A binder at this site has to cover helices that mix small nonpolar side chains with charged ones, and to meet the exposed backbone of the loops beside them. Burying the nonpolar surface risks stripping water from nearby polar groups without giving them new partners. The target is a Dyadobacter protein annotated as an Activator of Hsp90 ATPase homologue 1/2-like C-terminal domain-containing protein, possibly represented here by a single domain.

Target sequence: MARKLVQKSISINASAERIWRVITEAQYNVVWLAALGRRKIAQTDWQEGSKAVFVDDAQTGLITRIRVARPFEKIRMQNVGMITNGVEDYESDDAKESREFFEQYLLTPEDGSVRMRVEVTVEDDFCNEVSACWANALEVIKELAESQAPDGMC

Starting 63-residue minibinder: MEYYRLKIFVTELDDGSYNLNFIFLRIDGGTRTLVAPGPANGVKNLEEFEEALREFLEEVERR

Structure prediction before any mutation:
Amino acid sequence: MARKLVQKSISINASAERIWRVITEAQYNVVWLAALGRRKIAQTDWQEGSKAVFVDDAQTGLITRIRVARPFEKIRMQNVGMITNGVEDYESDDAKESREFFEQYLLTPEDGSVRMRVEVTVEDDFCNEVSACWANALEVIKELAESQAPDGMC
Amino acid sequence: MEYYRLKIFVTELDDGSYNLNFIFLRIDGGTRTLVAPGPANGVKNLEEFEEALREFLEEVERR
Repeated sequence: MARKLVQKSISINASAERIWRVITEAQYNVVWLAALGRRKIAQTDWQEGSKAVFVDDAQTGLITRIRVARPFEKIRMQNVGMITNGVEDYESDDAKESREFFEQYLLTPEDGSVRMRVEVTVEDDFCNEVSACWANALEVIKELAESQAPDGMC
Repeated sequence: MEYYRLKIFVTELDDGSYNLNFIFLRIDGGTRTLVAPGPANGVKNLEEFEEALREFLEEVERR
């Protein structure tokens, strides 16, 4: 099965620390994950070496391992399995095939702003759809990051 | 001078339903404050859209 790499980026007028909070804090990530479709909830502590599980309302989705986590700079996740109705699967042919896929977020300073780049491996048939979804998700992340948190949050 | 802006981001799902992101901002002087982000997932038709928007605005009023 052919694989493609989706690469999208956006310039965000906010600190890398603010963007990192938008990526990792549930109050923010439930919003931009909705732009990606089936990923509604991220279950992880966002630490290097930890599991990160991305599920829909049916507890169905993707299991990843965080291979790199450099705060305010980089997150790289390798797919390691899938979860279906709350049941984790690491050993099926589909789960083993998923291990060839990764997802990476990069934050790079640019003269007063920060560029967020997303790199995602996908099956060739889904490249255009995933690219469009990530373009939309990046716009949502930008809006959240460039806004101050509501009064009384945190 | 203070005013508000509502942005709605829409993603179509493979079953023909939609995920909505309501992003409600208060703008004061150049400061942008997020009043409430609020996803509504799996919206199937106009009636469900109207309901999601109403629930979102009621939640905004409670804050």

The structures and binding effects described here are all computed, and only experiments could confirm them.

The binder starts with three strands laid across the site. The first runs past the target's Ala35, Asn136 and Val140, the second meets its Val31 and Glu143, and the third pairs with the backbone of its Gln148. Each trial makes one mutation in the binder and is compared with the parent, the best design up to that point.

The first trial changes asparagine 41 to tyrosine, in the third strand, and is predicted to be beneficial. Asparagine lies against target Lys40, whereas tyrosine rests on target Ala34. The ring probably covers this small nonpolar patch better than an amide can, enough to offset losses elsewhere, including binder Asp14's salt bridge to target Arg38. Tyr41 is carried forward.

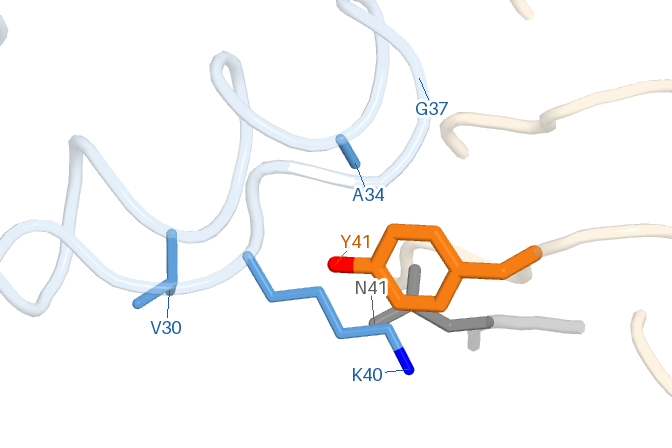
Asparagine 41 to tyrosine, with the old side chain in gray, the new one in orange, and target Val30, Ala34, Gly37 and Lys40 in blue. Here and below, any dashes link polar atoms that lie close in one sampled model; a bond that most other predictions lack is treated as absent in the text.

Mutating leucine 13 to tyrosine, in the first strand, is expected to give a weaker binder. The ring keeps leucine's contact with target Gly37 and reaches target Glu129, but binder Tyr41 comes off target Ala34. The extra bulk may shift how the sheet sits, and leucine stays.

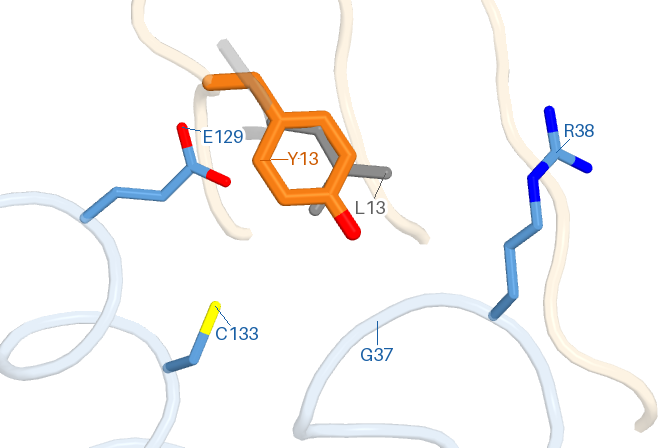
Leucine 13 to tyrosine, beside target Gly37, Arg38, Glu129 and Cys133.

Leucine 25 to valine, in the second strand, is predicted to be deleterious. Either side chain only grazes target Glu143 and Ser147, so the local contacts do not explain the result. Binder Tyr41 again leaves target Ala34, which hints at an indirect effect. The parent is kept.

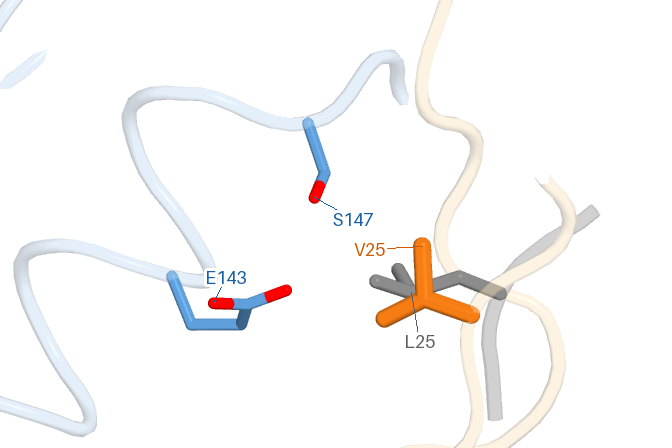
Leucine 25 to valine, near target Glu143 and Ser147.

For proline 39 to alanine, in the third strand, the prediction is neutral. Both residues sit at the fringe of target Val30 and Ala34, so there seems to be little packing to lose. Small gains and a loss elsewhere bring no net advantage, and proline remains.

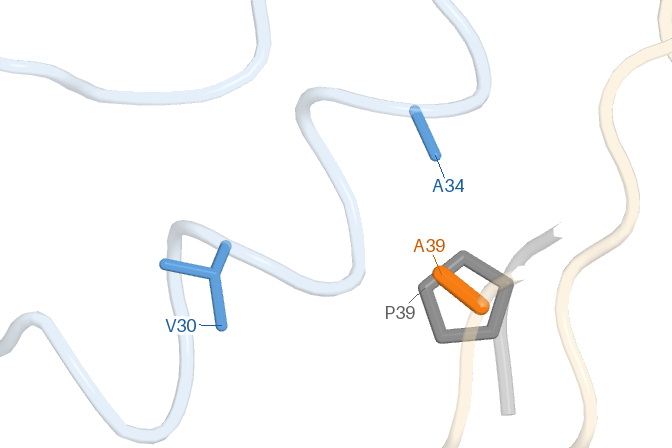
Proline 39 to alanine, with target Val30 and Ala34.

Changing arginine 32 to lysine, also in the third strand, is expected to make a stronger binder. Arginine forms salt bridges with target Glu143 and Glu146. Lysine gives up Glu146, keeps Glu143 and the backbone hydrogen bond to target Gln148, and settles against target Ser147. Its slimmer tip may fit this edge better while still supplying positive charge. Lys32 joins the parent.

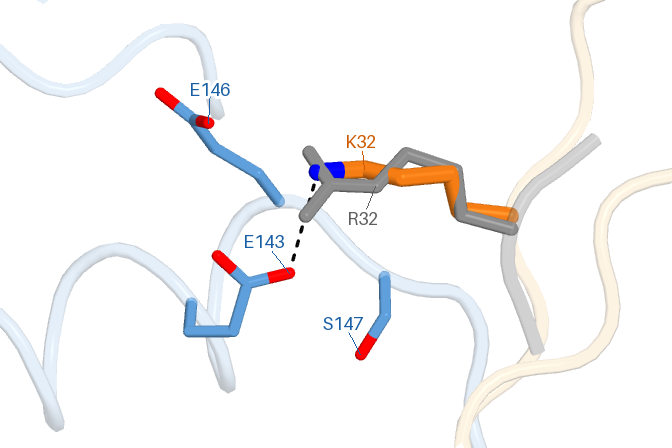
Arginine 32 to lysine, alongside target Glu143, Glu146 and Ser147.

Phenylalanine 9 to glutamine, in the first strand, is predicted to be strongly deleterious. The ring lies over target Glu139 and Val140, while glutamine turns to target Asn136 and hydrogen bonds to its backbone. Binder Val10 and Thr11 also lose their hydrogen bonds to target Asn136 and the Ala35 backbone, respectively. The new polar contact seems a poor exchange for nonpolar cover that steadies the strand, so phenylalanine is retained.

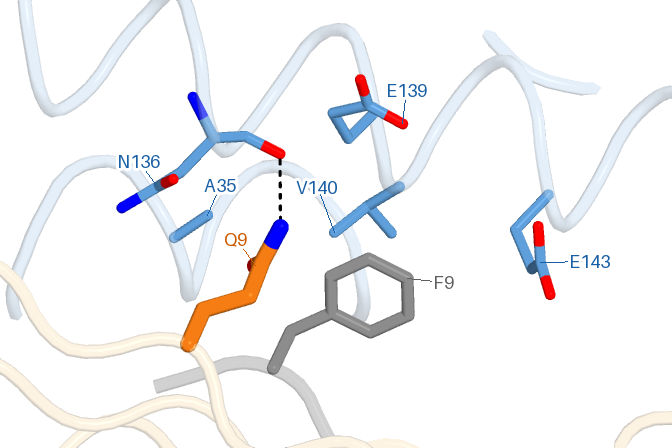
Phenylalanine 9 to glutamine, among target Ala35, Asn136, Glu139, Val140 and Glu143.

With asparagine 21 to valine, in the second strand, the predicted effect is beneficial. Asparagine touches target Val31 and hydrogen bonds to its backbone. Valine forgoes that bond but contacts both Val31 and Val140 of the target. A compact nonpolar group plausibly suits the space between these valines, and its branched shape favors a strand. Val21 is adopted.

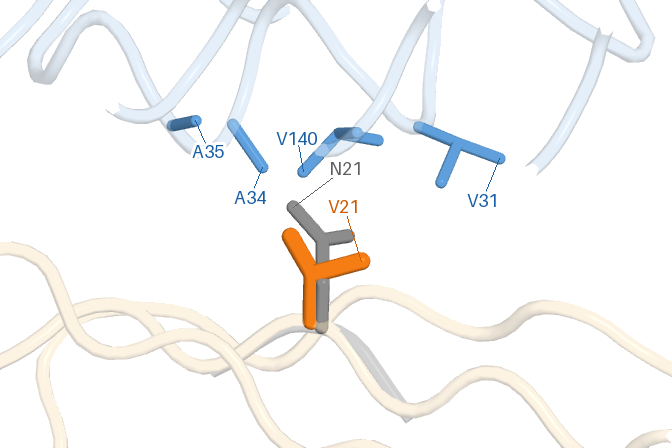
Asparagine 21 to valine, facing target Val31, Ala34, Ala35 and Val140.

Returning tyrosine 41 to asparagine is expected to yield a weaker binder. In this parent the ring spans target Ala34 and Lys40. Asparagine replaces that packing with a hydrogen bond to the Ala34 backbone, and binder Thr11 slips off target Ala35. Broad surface contact appears to be worth more here than the hydrogen bond, and tyrosine stays.

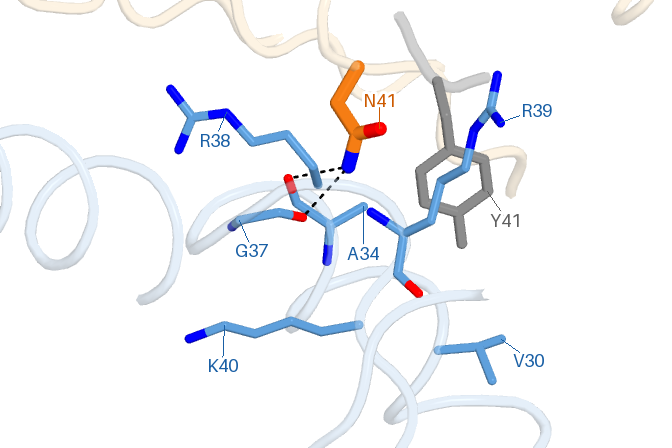
Tyrosine 41 to asparagine, with target Val30, Ala34 and Gly37 through Lys40.

Valine 10 to leucine, in the first strand, comes out neutral in the prediction. Both residues hydrogen bond to target Asn136 through their own backbone, a contact that need not depend on the side chain. The parent keeps valine.

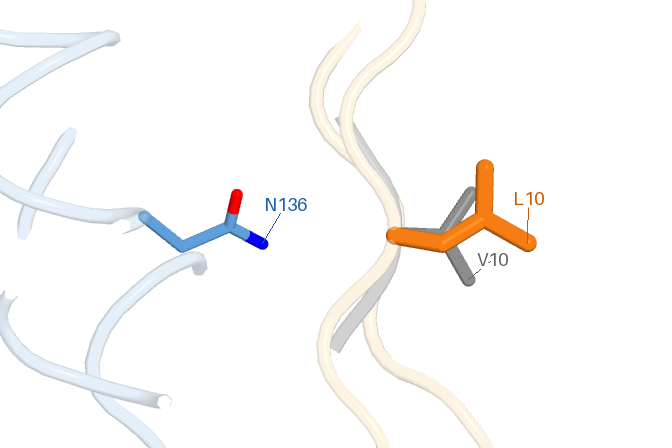
Valine 10 to leucine, next to target Asn136.

Mutating tyrosine 41 to glutamate is expected to produce a much weaker binder. The packing on target Ala34 and Lys40 disappears, and glutamate only brushes Ala34 and Arg38, forming no salt bridge despite the basic residues nearby. Binder Asp14 also loses target Arg38 and ends up near the like charge of target Glu129. As with asparagine, a smaller polar group seems unable to replace the ring, and the mutation is dropped.

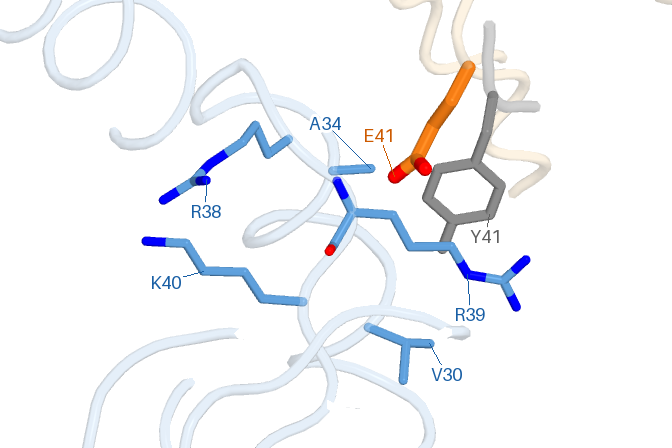
Tyrosine 41 to glutamate, near target Val30, Ala34, Arg38, Arg39 and Lys40.

The trial of valine 21 to tryptophan is predicted to be strongly deleterious. Valine nestles against target Val31 and Val140, but with tryptophan no reliable bound arrangement emerges, so its contacts cannot be described. The indole is probably too large for the space. Valine is kept.

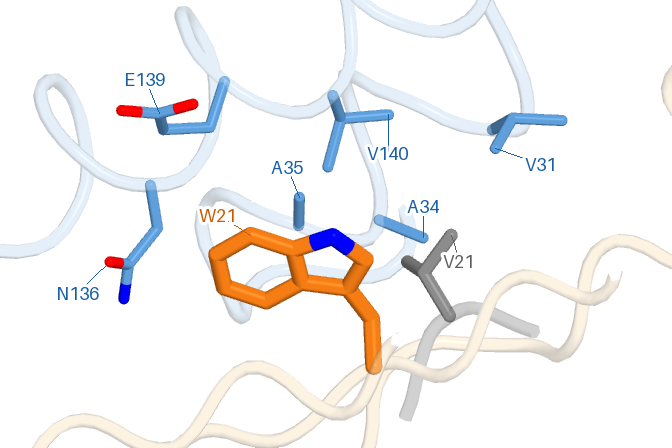
Valine 21 to tryptophan, with target Val31, Ala34, Ala35, Asn136, Glu139 and Val140.

Aspartate 15 to leucine, in the loop after the first strand, is predicted to be neutral. Aspartate pairs with target Arg38, while leucine finds no lasting partner, and binder Asp14 lets go of Arg38 too. These salt bridges may add little because water competes for the charges. Aspartate remains.

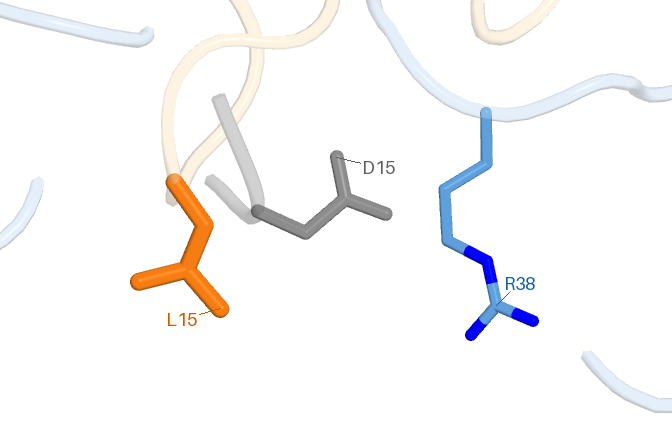
Aspartate 15 to leucine, by target Arg38.

Changing leucine 34 to glycine, in the third strand, is expected to leave a far weaker binder. Leucine rests on target Leu144 and pairs backbone to backbone with target Gln148. Glycine does neither, and distant contacts with target Asn136 and Arg38 also go. Removing the side chain likely both uncovers nonpolar surface and loosens the strand, so leucine stays.

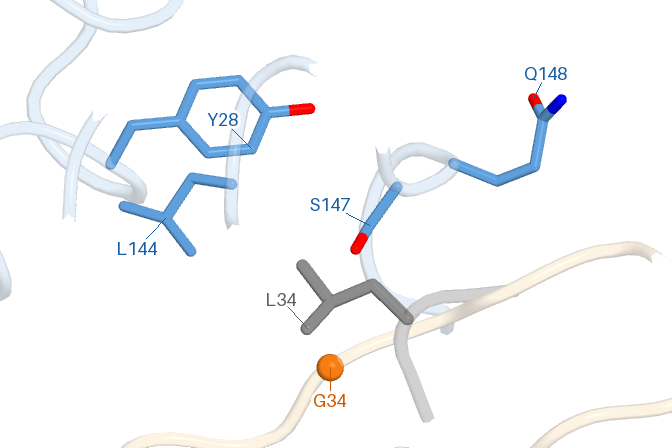
Leucine 34 to glycine, opposite target Tyr28, Leu144, Ser147 and Gln148.

A neutral effect is predicted for threonine 33 to serine, in the same strand. Threonine leans on target Pro150, whereas serine, lacking the methyl group, only skims target Ser147 and Gln148. The proline contact appears dispensable, and the parent is unchanged.

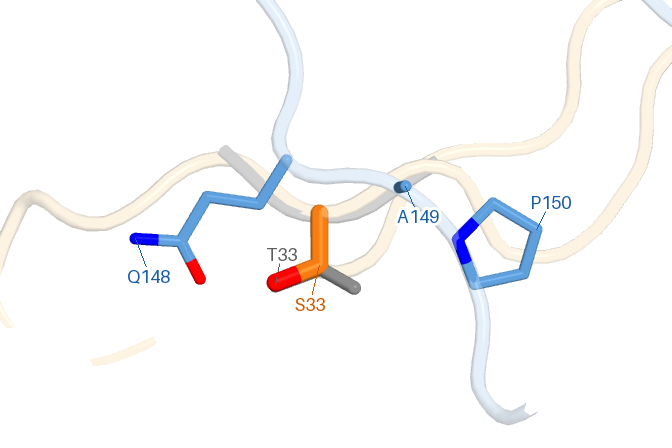
Threonine 33 to serine, beside target Gln148, Ala149 and Pro150.

Proline 37 to alanine, further along the third strand, is predicted to be beneficial. Both residues contact target Val31, and binder Thr31 and Lys32 lose their contacts with target Gln148 and Glu146, respectively, so the contacts do not account for the gain. Releasing proline's backbone constraint may let the strand settle more comfortably. Ala37 is carried forward.

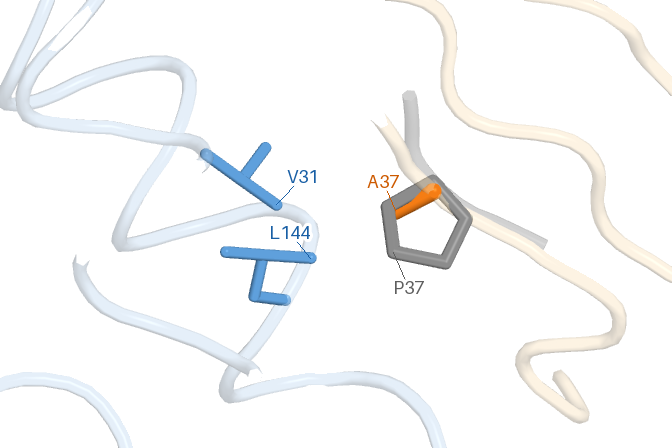
Proline 37 to alanine, with target Val31 and Leu144.

Valine 60 to alanine, in the binder's helix, is expected to bind about as well as the parent. Neither residue makes a persistent contact with the target, which fits the lack of effect. Valine is retained.

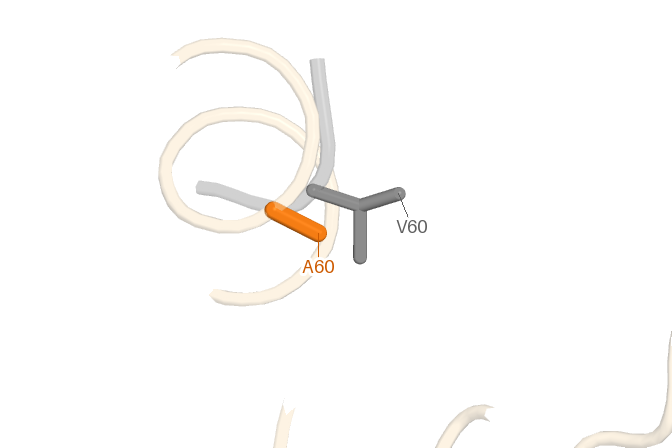
Valine 60 to alanine, with no target residue close enough to be drawn.

For aspartate 14 to proline, in the loop after the first strand, the prediction is neutral. The salt bridge to target Arg38 gives way to a glancing contact with target Glu129. As at position 15, the charge pair seems optional, though the parent keeps its aspartate.

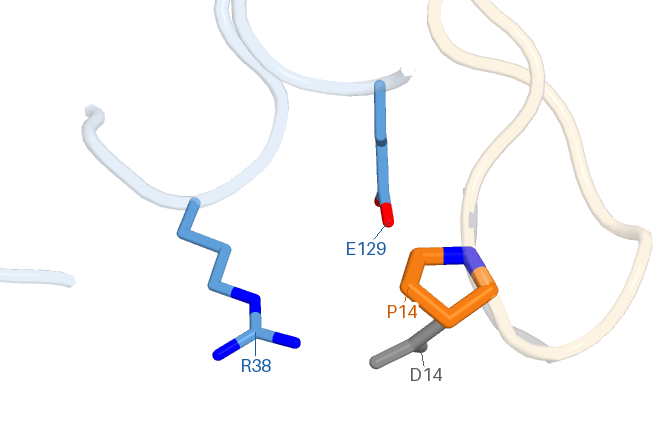
Aspartate 14 to proline, near target Arg38 and Glu129.

Valine 21 to leucine is expected to give a much weaker binder. Leucine still touches target Val140 but trades target Val31 for Ala35. Binder Thr11 loses its packing and hydrogen bond at that alanine and moves toward target Ala132 and Cys133, while binder Leu13 leaves target Gly37. Together with the tryptophan result, this suggests a tight size limit, with even an extra carbon displacing the first strand. Valine stays.

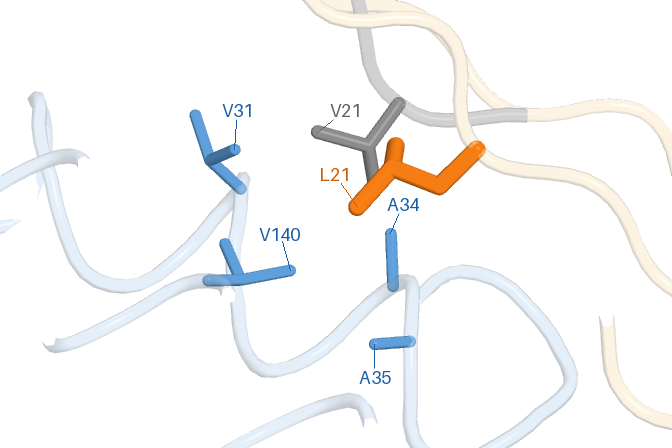
Valine 21 to leucine, among target Val31, Ala34, Ala35 and Val140.

Isoleucine 23 to threonine, in the second strand, is predicted to be neutral. Isoleucine lies against target Glu143 and Leu144. Threonine loses Leu144 but adds a hydrogen bond to Glu143, apparently an even trade where nonpolar and charged surfaces meet. Isoleucine is kept.

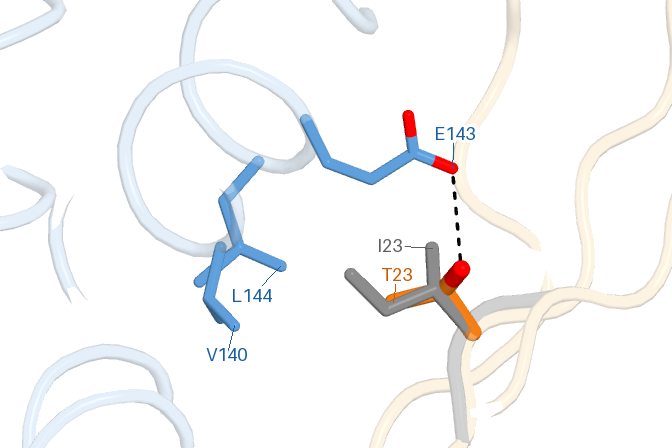
Isoleucine 23 to threonine, with target Val140, Glu143 and Leu144.

The best design overall combines asparagine 41 to tyrosine, arginine 32 to lysine, asparagine 21 to valine and proline 37 to alanine. It is expected to be a much stronger binder than the starting design, and its interface is modelled with confidence.

Final binder sequence: MEYYRLKIFVTELDDGSYNLVFIFLRIDGGTKTLVAAGPAYGVKNLEEFEEALREFLEEVERR

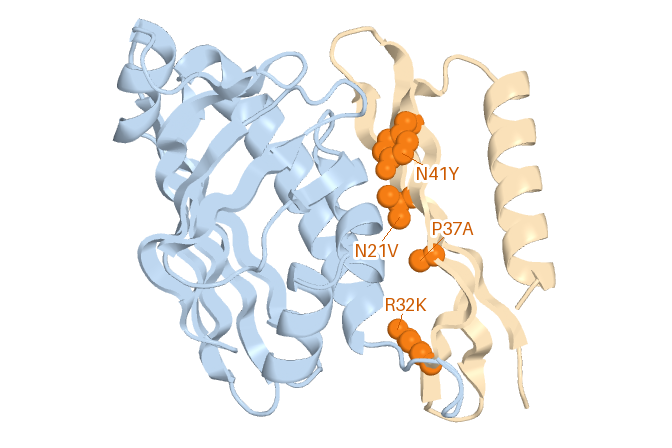
The whole final complex, with the target in pale blue, the binder in pale orange and the side chains that differ from the start as orange spheres.

For this target, the predictions favor nonpolar side chains of well-matched size, framed by backbone hydrogen bonds. On the binder, that means phenylalanine at 9 over target Glu139 and Val140, valine at 21 between target Val31 and Val140, leucine at 34 on target Leu144, and tyrosine at 41 across target Ala34 and Lys40. Lysine is preferred to arginine at 32, beside the target's acidic edge, and alanine to proline at 37. The best model also keeps hydrogen bonds from binder Val10, Thr11 and Asn19 to target Asn136, Ala35, Ala34 and Gly37, along with the backbone pairing of binder Lys32 and Leu34 with target Gln148.

Binder positions 10, 14, 15, 23, 33, 39 and 60 tolerate the substitutions tried, and the salt bridges to target Arg38 appear to count for little. The predictions argue against enlarging the binder's Val21 or Leu13, shortening its Leu25, reducing its Leu34 to glycine, or trading its rings at 9 and 41 for smaller polar groups, even ones that offer a new hydrogen bond.